# Antibody Fv variants against endolytic peptidoglycan transglycosylase RlpA

The target is RlpA from Alphaproteobacteria: MVSTVRHALFTLAVTAGLAASGLGATDAQARGAHAQSGVASWYGPGFQGRRTANGERFNTHAMTAAHRTLPFGTRVRVTNRTNGRSVVVRINDRGPFVGGRVIDLSNASARALGVSGTARVSLARL

The starting Fv, numbered sequentially along each chain (H: marks heavy-chain residues, L: marks light-chain residues, and target residues have no prefix): VH: QVQLVQSGAEVKKPGASVKVSCKASGYTFTDYSMHWVRQAPGQGLEWMGYIDPEDDDTKYNEKFKGKATMTSDTSASTAYMELSSLRSDDTAVYYCARAADPSGTIMAYWGQGTTVTVSS VL: DIVMTQSPSTLSASVGDRVTITCKASQSIDILLAWYQQKPGKAPKLLISDASKLQSGVPSRFSGSGSGTEFTLTISSLQPDDFATYFCQQLSILPRTFGQGTKLEIK

Predicted structure:
Amino acid sequence: MVSTVRHALFTLAVTAGLAASGLGATDAQARGAHAQSGVASWYGPGFQGRRTANGERFNTHAMTAAHRTLPFGTRVRVTNRTNGRSVVVRINDRGPFVGGRVIDLSNASARALGVSGTARVSLARL
Amino acid sequence: QVQLVQSGAEVKKPGASVKVSCKASGYTFTDYSMHWVRQAPGQGLEWMGYIDPEDDDTKYNEKFKGKATMTSDTSASTAYMELSSLRSDDTAVYYCARAADPSGTIMAYWGQGTTVTVSS
Amino acid sequence: DIVMTQSPSTLSASVGDRVTITCKASQSIDILLAWYQQKPGKAPKLLISDASKLQSGVPSRFSGSGSGTEFTLTISSLQPDDFATYFCQQLSILPRTFGQGTKLEIK
Repeated sequence: MVSTVRHALFTLAVTAGLAASGLGATDAQARGAHAQSGVASWYGPGFQGRRTANGERFNTHAMTAAHRTLPFGTRVRVTNRTNGRSVVVRINDRGPFVGGRVIDLSNASARALGVSGTARVSLARL
Repeated sequence: QVQLVQSGAEVKKPGASVKVSCKASGYTFTDYSMHWVRQAPGQGLEWMGYIDPEDDDTKYNEKFKGKATMTSDTSASTAYMELSSLRSDDTAVYYCARAADPSGTIMAYWGQGTTVTVSS
Repeated sequence: DIVMTQSPSTLSASVGDRVTITCKASQSIDILLAWYQQKPGKAPKLLISDASKLQSGVPSRFSGSGSGTEFTLTISSLQPDDFATYFCQQLSILPRTFGQGTKLEIK
């Protein structure tokens, strides 16, 4: 359960190279385009109180997450493909900027989703 | 357009088995999970489980573990559910349903149902 | 397992009525709830996902609301095509349990 998010948030070079990849979700958006698949991870315990990209202070108990491109305030259904659990999170941060990872969950969100390290997830924008 | 066409009605004796098929068309079969739902006569809906045809991963409602076996044939775009050791209380309509999105949580497209009748 | 309890079990109403069907979850499921309509001899039809998201092709007289443990399906002006049985389903954990159903009958 160590924090992988702190390193991703400080890696600016990844942002420029990956920004365009999110643009191809138009009609796939209509059938599974509100859905995105990939790896989820979560914030470590040392992130409490730091400002997220939308200006909020990170709260480990809130159901929030980081996403590369979804508007802040967007609600997302996250489904853990291993155990079938789903949670709803609100996007309040940017990242992850590591290939294959699609969302970084708050501690509360990860716990509710049954994620202890990383997990394959599907996302559906609400 | 998405279509799910199920195999025809079955009449079986107790102790037999039955394999219900669900042929999918109108989408890439491996992109979406397939759910199975049962409905006993005059009763509500019971979620039985799903299979993800991409890797044949399955999740079962504990109630149906050992009773139901879910498989898929990607070359035929067909999902299957086999019920073993049939009893009269397995009499029901069995539906396949495709997920709305790759997450496999919401059942957006449904087959017409297959009636399985188990009687002595 | 999360138990989903619908009320009423049967509802009699006339064309033009506003009807409300409720669904209660035994623990919080946030907004992770779907509503289905089923007519006799037919497969269920998805109406609403994630508590309030109306599905494509579903008439706008249908709406859903709620979060946590209490949810409602509302039909604002009942039409003849709406007499059916309605089911809620929780989407939060496995097994994906349904409510027992509400049969909406013509008065």

Every structure described here, and every gain, loss or neutral effect, is a computational estimate rather than a measurement.

## L:D50W

The L:D50W design underperforms the starting Fv, the initial reference, by a wide margin in silico. In CDR-L2, L:D50 forms a salt bridge with the target's R77 and rests against L126. With tryptophan there, the Fv cannot be placed reliably on the target. Losing the charge that complements R77 and adding a bulky ring could both contribute. The aspartate stays.

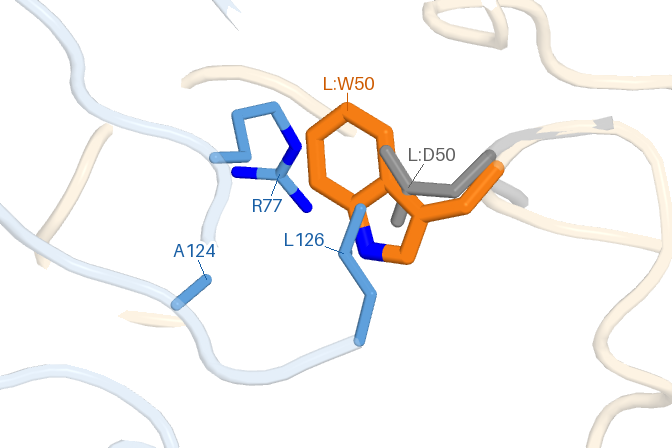
L:D50W laid onto the reference pose near R77, A124 and L126, with the old side chain gray, the new one orange and target residues blue. Here and below, any dashes link polar atoms that lie close in one sampled model; only those that persist from model to model count as bonds in the text.

## L:D30E

Swapping L:D30 for glutamate leaves predicted binding essentially unchanged. The CDR-L1 aspartate lies against V88, whereas the longer glutamate hydrogen-bonds to that residue's backbone. The charge is preserved, and one contact seems to be traded for another of similar value. The swap is not carried forward.

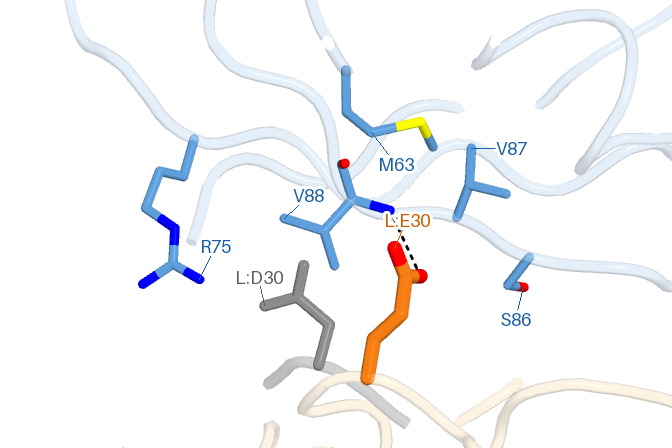
L:D30E with target residues M63, R75, S86, V87 and V88.

## L:S92T

L:S92T performs on a par with the reference in silico. Serine and threonine at this CDR-L3 position make the same hydrogen bond to S86, in a target strand. That bond joins backbone to backbone, which probably explains why an added methyl group matters so little. The reference keeps its serine.

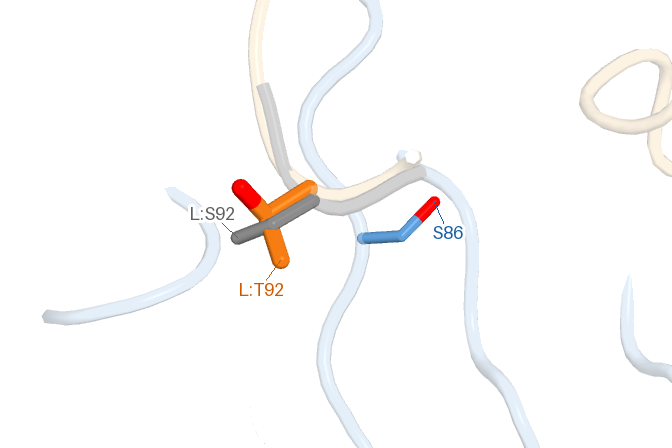
L:S92T beside target residue S86.

## L:R96S

L:R96S is predicted to impair binding severely. The CDR-L3 arginine hydrogen-bonds to the backbone of G84, while the serine design has no dependable binding geometry. Serine can also donate a hydrogen bond, but it is probably far too short to span the same distance. The swap is dropped.

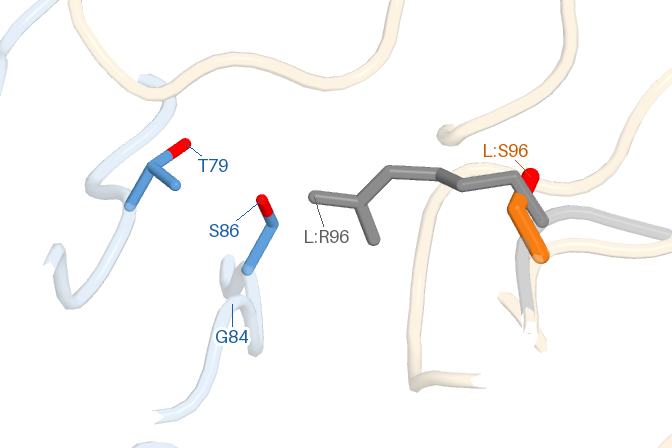
L:R96S with target residues T79, G84 and S86.

## L:S92Y

With L:S92Y, the Fv is predicted to bind more weakly. The backbone bond to S86 survives, and neighboring L:I93 gains a contact with R85, so the contacts do not explain the decline. The aromatic ring may be awkward to accommodate while adding no interaction of its own. The reference is unchanged.

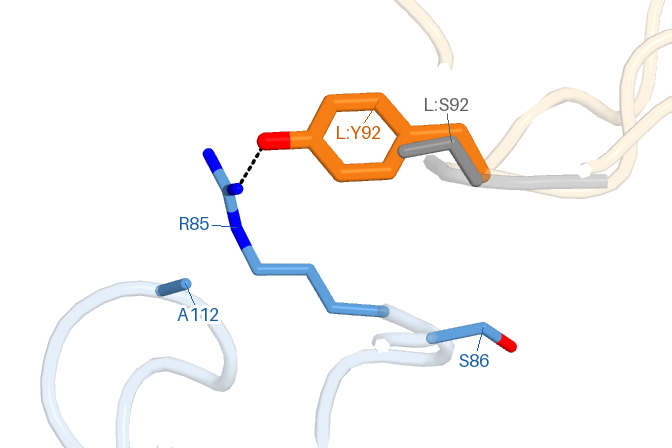
L:S92Y near target residues R85, S86 and A112.

## H:K59D

The charge reversal H:K59D is expected to hurt greatly. In the reference, this CDR-H2 lysine leans on T82 in a target loop; after the swap, the position of the Fv is uncertain. The lysine has no salt bridge with the target to lose, so the cause is unclear. A short carboxylate may be a poor substitute for its long aliphatic stem, especially in an already acidic CDR. H:K59 is retained.

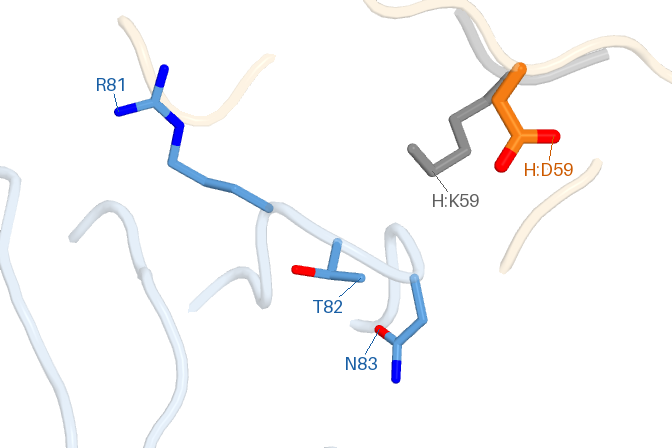
H:K59D beside the target's R81, T82 and N83.

## L:S92R

L:S92R is predicted to improve binding. Arginine keeps the main-chain bond to S86 and adds hydrogen bonds to the backbones of S86 and A112, the latter in a helix. Its length and its guanidinium donors suit backbone carbonyls that serine cannot reach. These bonds apparently outweigh the cost of bringing a positive charge close to R85. This design becomes the reference.

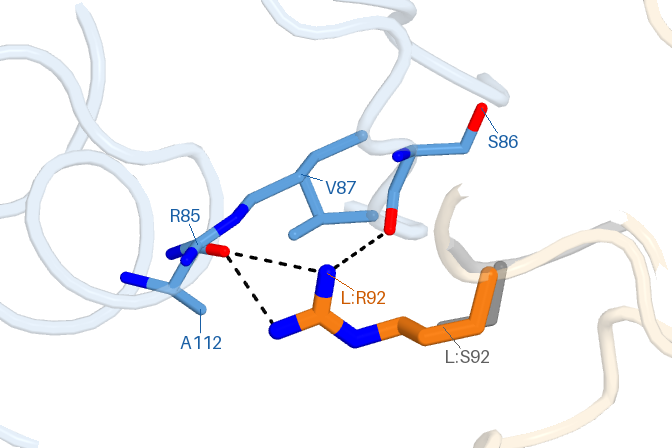
L:S92R among target residues R85, S86, V87 and A112.

## L:L94N

The L:L94N design underperforms the new reference in silico. Leucine in CDR-L3 sits against G84, but asparagine only grazes N83 and G84, and the contact between L:D30 and V88 also disappears. Glycine leaves its backbone exposed, and a nonpolar side chain probably covers that flat surface better than a small amide does. The leucine stays.

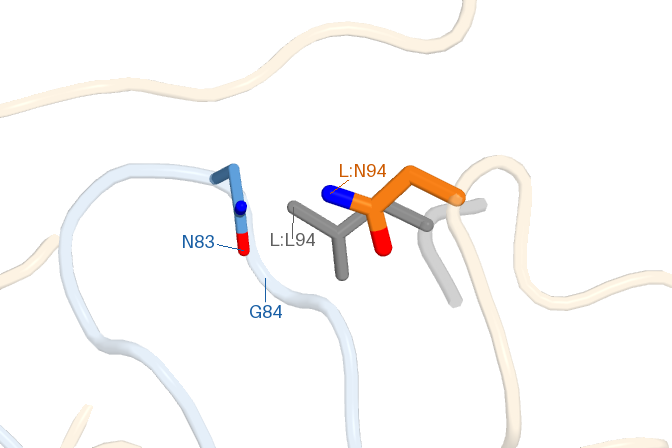
L:L94N next to target residues N83 and G84.

## L:L32D

L:L32D is predicted to destabilize the complex sharply. This CDR-L1 leucine nestles among R77, S86, V87 and V88, and no trustworthy arrangement emerges once it is replaced. Aspartate might seem a natural partner for R77, but it likely sacrifices hydrophobic packing and partly buries a charge beside the valines. The swap is discarded.

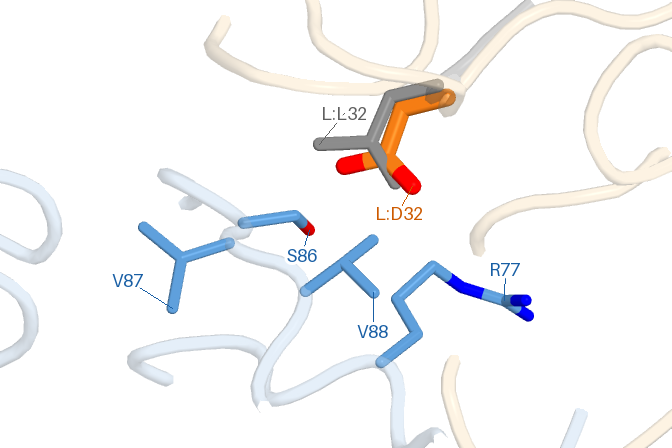
L:L32D laid onto the reference pose, with target residues R77, S86, V87 and V88.

## L:I31P

Proline in place of L:I31 is expected to hurt. Both residues touch V88, but in the proline design the adjacent L:D30 loses its own contact with that valine. Proline restricts the backbone and lacks an amide hydrogen, so a change in the shape of CDR-L1 is a plausible cause. The reference keeps isoleucine.

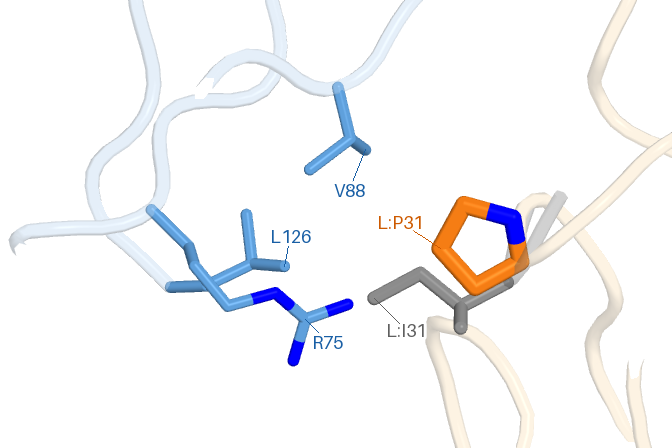
L:I31P with target residues R75, V88 and L126.

## L:R92L

The L:R92L design is predicted to bind more weakly than the reference. Leucine preserves the main-chain bond to S86 but cannot make arginine's side-chain bonds to S86 and A112. Elsewhere, H:E54 gains a salt bridge with R120 and the L:L91 backbone bonds to S86, without making up the difference. This suggests that arginine's polar reach is worth more than relief from the like charge of R85. L:R92 remains.

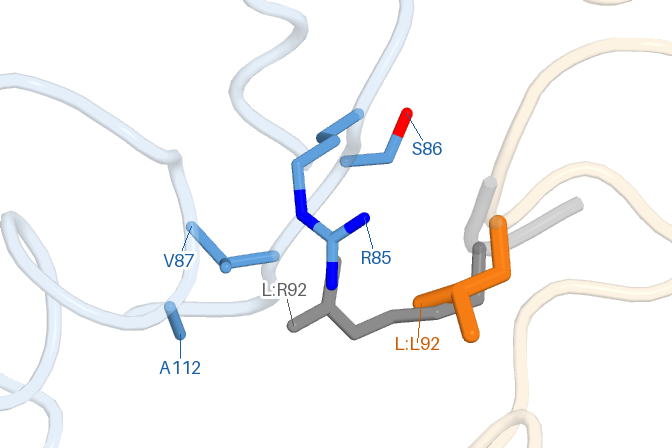
L:R92L among target residues R85, S86, V87 and A112.

## H:S103L

H:S103L is about neutral in silico. The CDR-H3 serine hydrogen-bonds to R77; leucine instead lies against R81 and bonds to S122 through its backbone. H:D55 gains a salt bridge with R81, while H:T105 loses its bond to R77 and L:D30 its contact with V88. Gains around R81 appear to offset losses around R77, and the swap is not adopted.

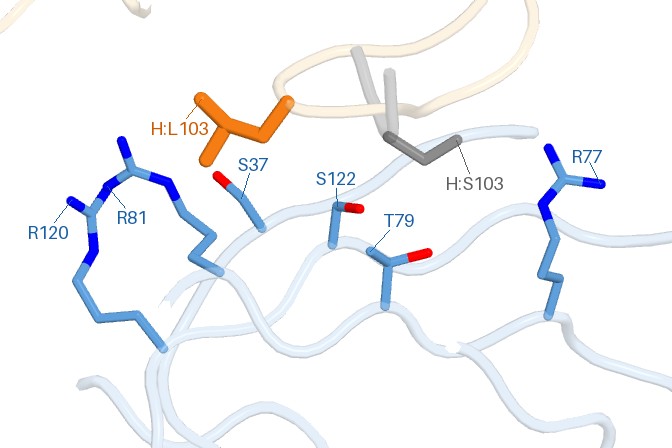
H:S103L with target residues including R77, T79, R81 and S122.

## H:S103T

The H:S103T design outperforms the reference in silico. Threonine retains the hydrogen bond to R77 and also fits against the strand residues T79, S122, L123 and A124, while H:D101 picks up a contact with A124. Some packing is lost: H:T105 with T79, H:I106 with R77, and L:D30 with V88. Threonine's likely advantage is that it adds nonpolar surface while keeping the hydroxyl that leucine lacks. It joins L:S92R in the reference.

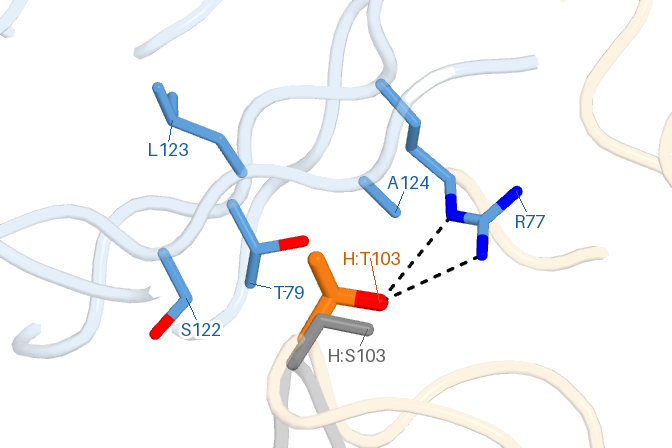
H:S103T with target residues R77, T79, S122, L123 and A124.

## L:R96H

With L:R96H, the Fv is predicted to bind far more weakly. Histidine merely brushes G84, and arginine's hydrogen bond to that backbone is gone. H:T103 also loses its packing against T79, although H:I106 and L:D30 regain their contacts with R77 and V88, respectively. Taken with the serine design, this suggests that the position needs a donor with arginine's reach. L:R96 is kept.

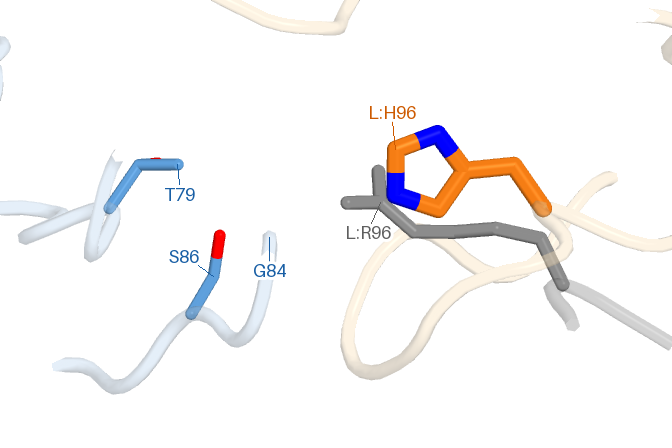
L:R96H near target residues T79, G84 and S86.

## H:Y32L

H:Y32L is predicted to stabilize the complex. Neither tyrosine nor leucine at this CDR-H1 position makes lasting contact with the target. The differences appear in CDR-H3, where the H:T103 backbone gains a hydrogen bond to T79 and H:I106 again meets R77. The effect is presumably indirect, with the smaller side chain perhaps letting CDR-H3 settle more favorably. The swap is carried into the reference.

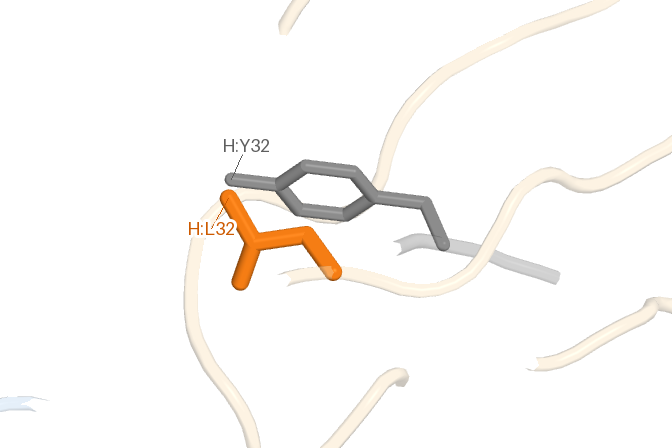
H:Y32L, with no target residue close enough to be drawn.

## L:L94F

L:L94F is predicted to impair binding. Phenylalanine covers N83 as well as the G84 that leucine touches, and H:T105 regains contact with T79. However, the salt bridge from H:E54 to R81 and the backbone bond from H:T103 to T79 are lost. The larger ring may shift the Fv enough to disturb these heavy-chain interactions. The swap is left out.

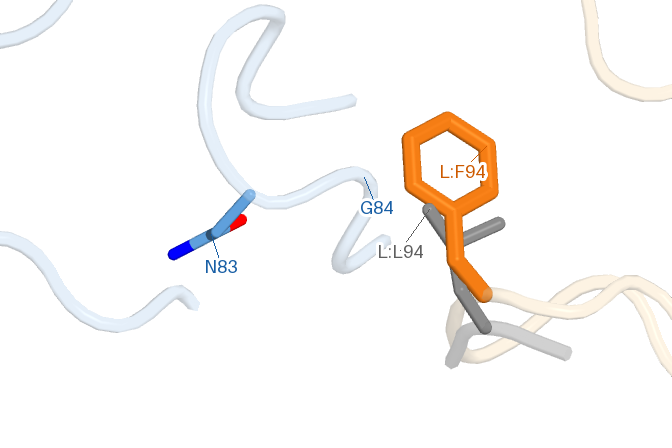
L:L94F next to target residues N83 and G84.

## L:S92R, H:S103T and H:Y32L together

The best design overall carries L:S92R, H:S103T and H:Y32L. It far outperforms the starting Fv in silico, and its interface is predicted with confidence.

Its sequence is: VH: QVQLVQSGAEVKKPGASVKVSCKASGYTFTDLSMHWVRQAPGQGLEWMGYIDPEDDDTKYNEKFKGKATMTSDTSASTAYMELSSLRSDDTAVYYCARAADPTGTIMAYWGQGTTVTVSS VL: DIVMTQSPSTLSASVGDRVTITCKASQSIDILLAWYQQKPGKAPKLLISDASKLQSGVPSRFSGSGSGTEFTLTISSLQPDDFATYFCQQLRILPRTFGQGTKLEIK

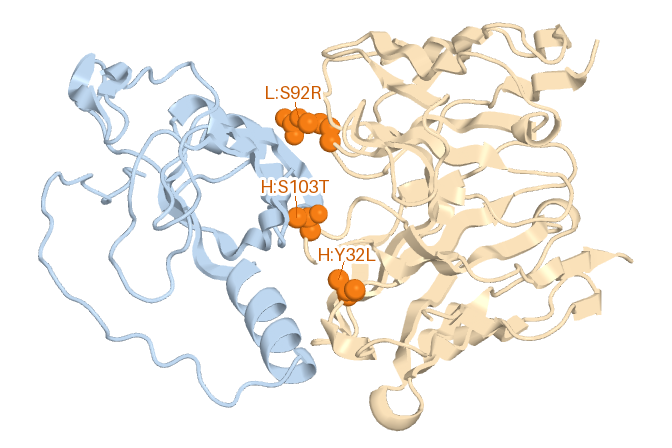
The final complex, with RlpA pale blue, the Fv pale orange and the side chains changed by L:S92R, H:S103T and H:Y32L as orange spheres.

## What RlpA wants from a binder

The predictions favor acidic and hydroxyl partners for the target's R77 and R81. R77 pairs with L:D50 and H:D101, hydrogen-bonds with H:T103 and H:T105, and lies against H:I106, while R81 pairs with H:D52 and H:E54. At H:103, threonine fares best of the residues tried, probably because it both bonds and packs. Away from the contact surface, leucine is favored over tyrosine at H:32.

Along the strand from G84 to V88, the predictions favor long hydrogen-bond donors for the target's backbone and medium-sized aliphatic residues for its surface. That means arginine at L:96 for G84 and at L:92 for S86 and nearby A112, together with leucine at L:32 and L:94 and isoleucine at L:31. Either acidic residue is tolerated at L:30.

The swaps to avoid most, given their large predicted penalties, are tryptophan at L:50, aspartate at L:32 or H:59, and serine or histidine at L:96. Proline at L:31, asparagine or phenylalanine at L:94, and tyrosine or leucine at L:92 are also expected to hurt. Extra local contact is not enough in these models, so each swap is best judged by what it preserves across both chains.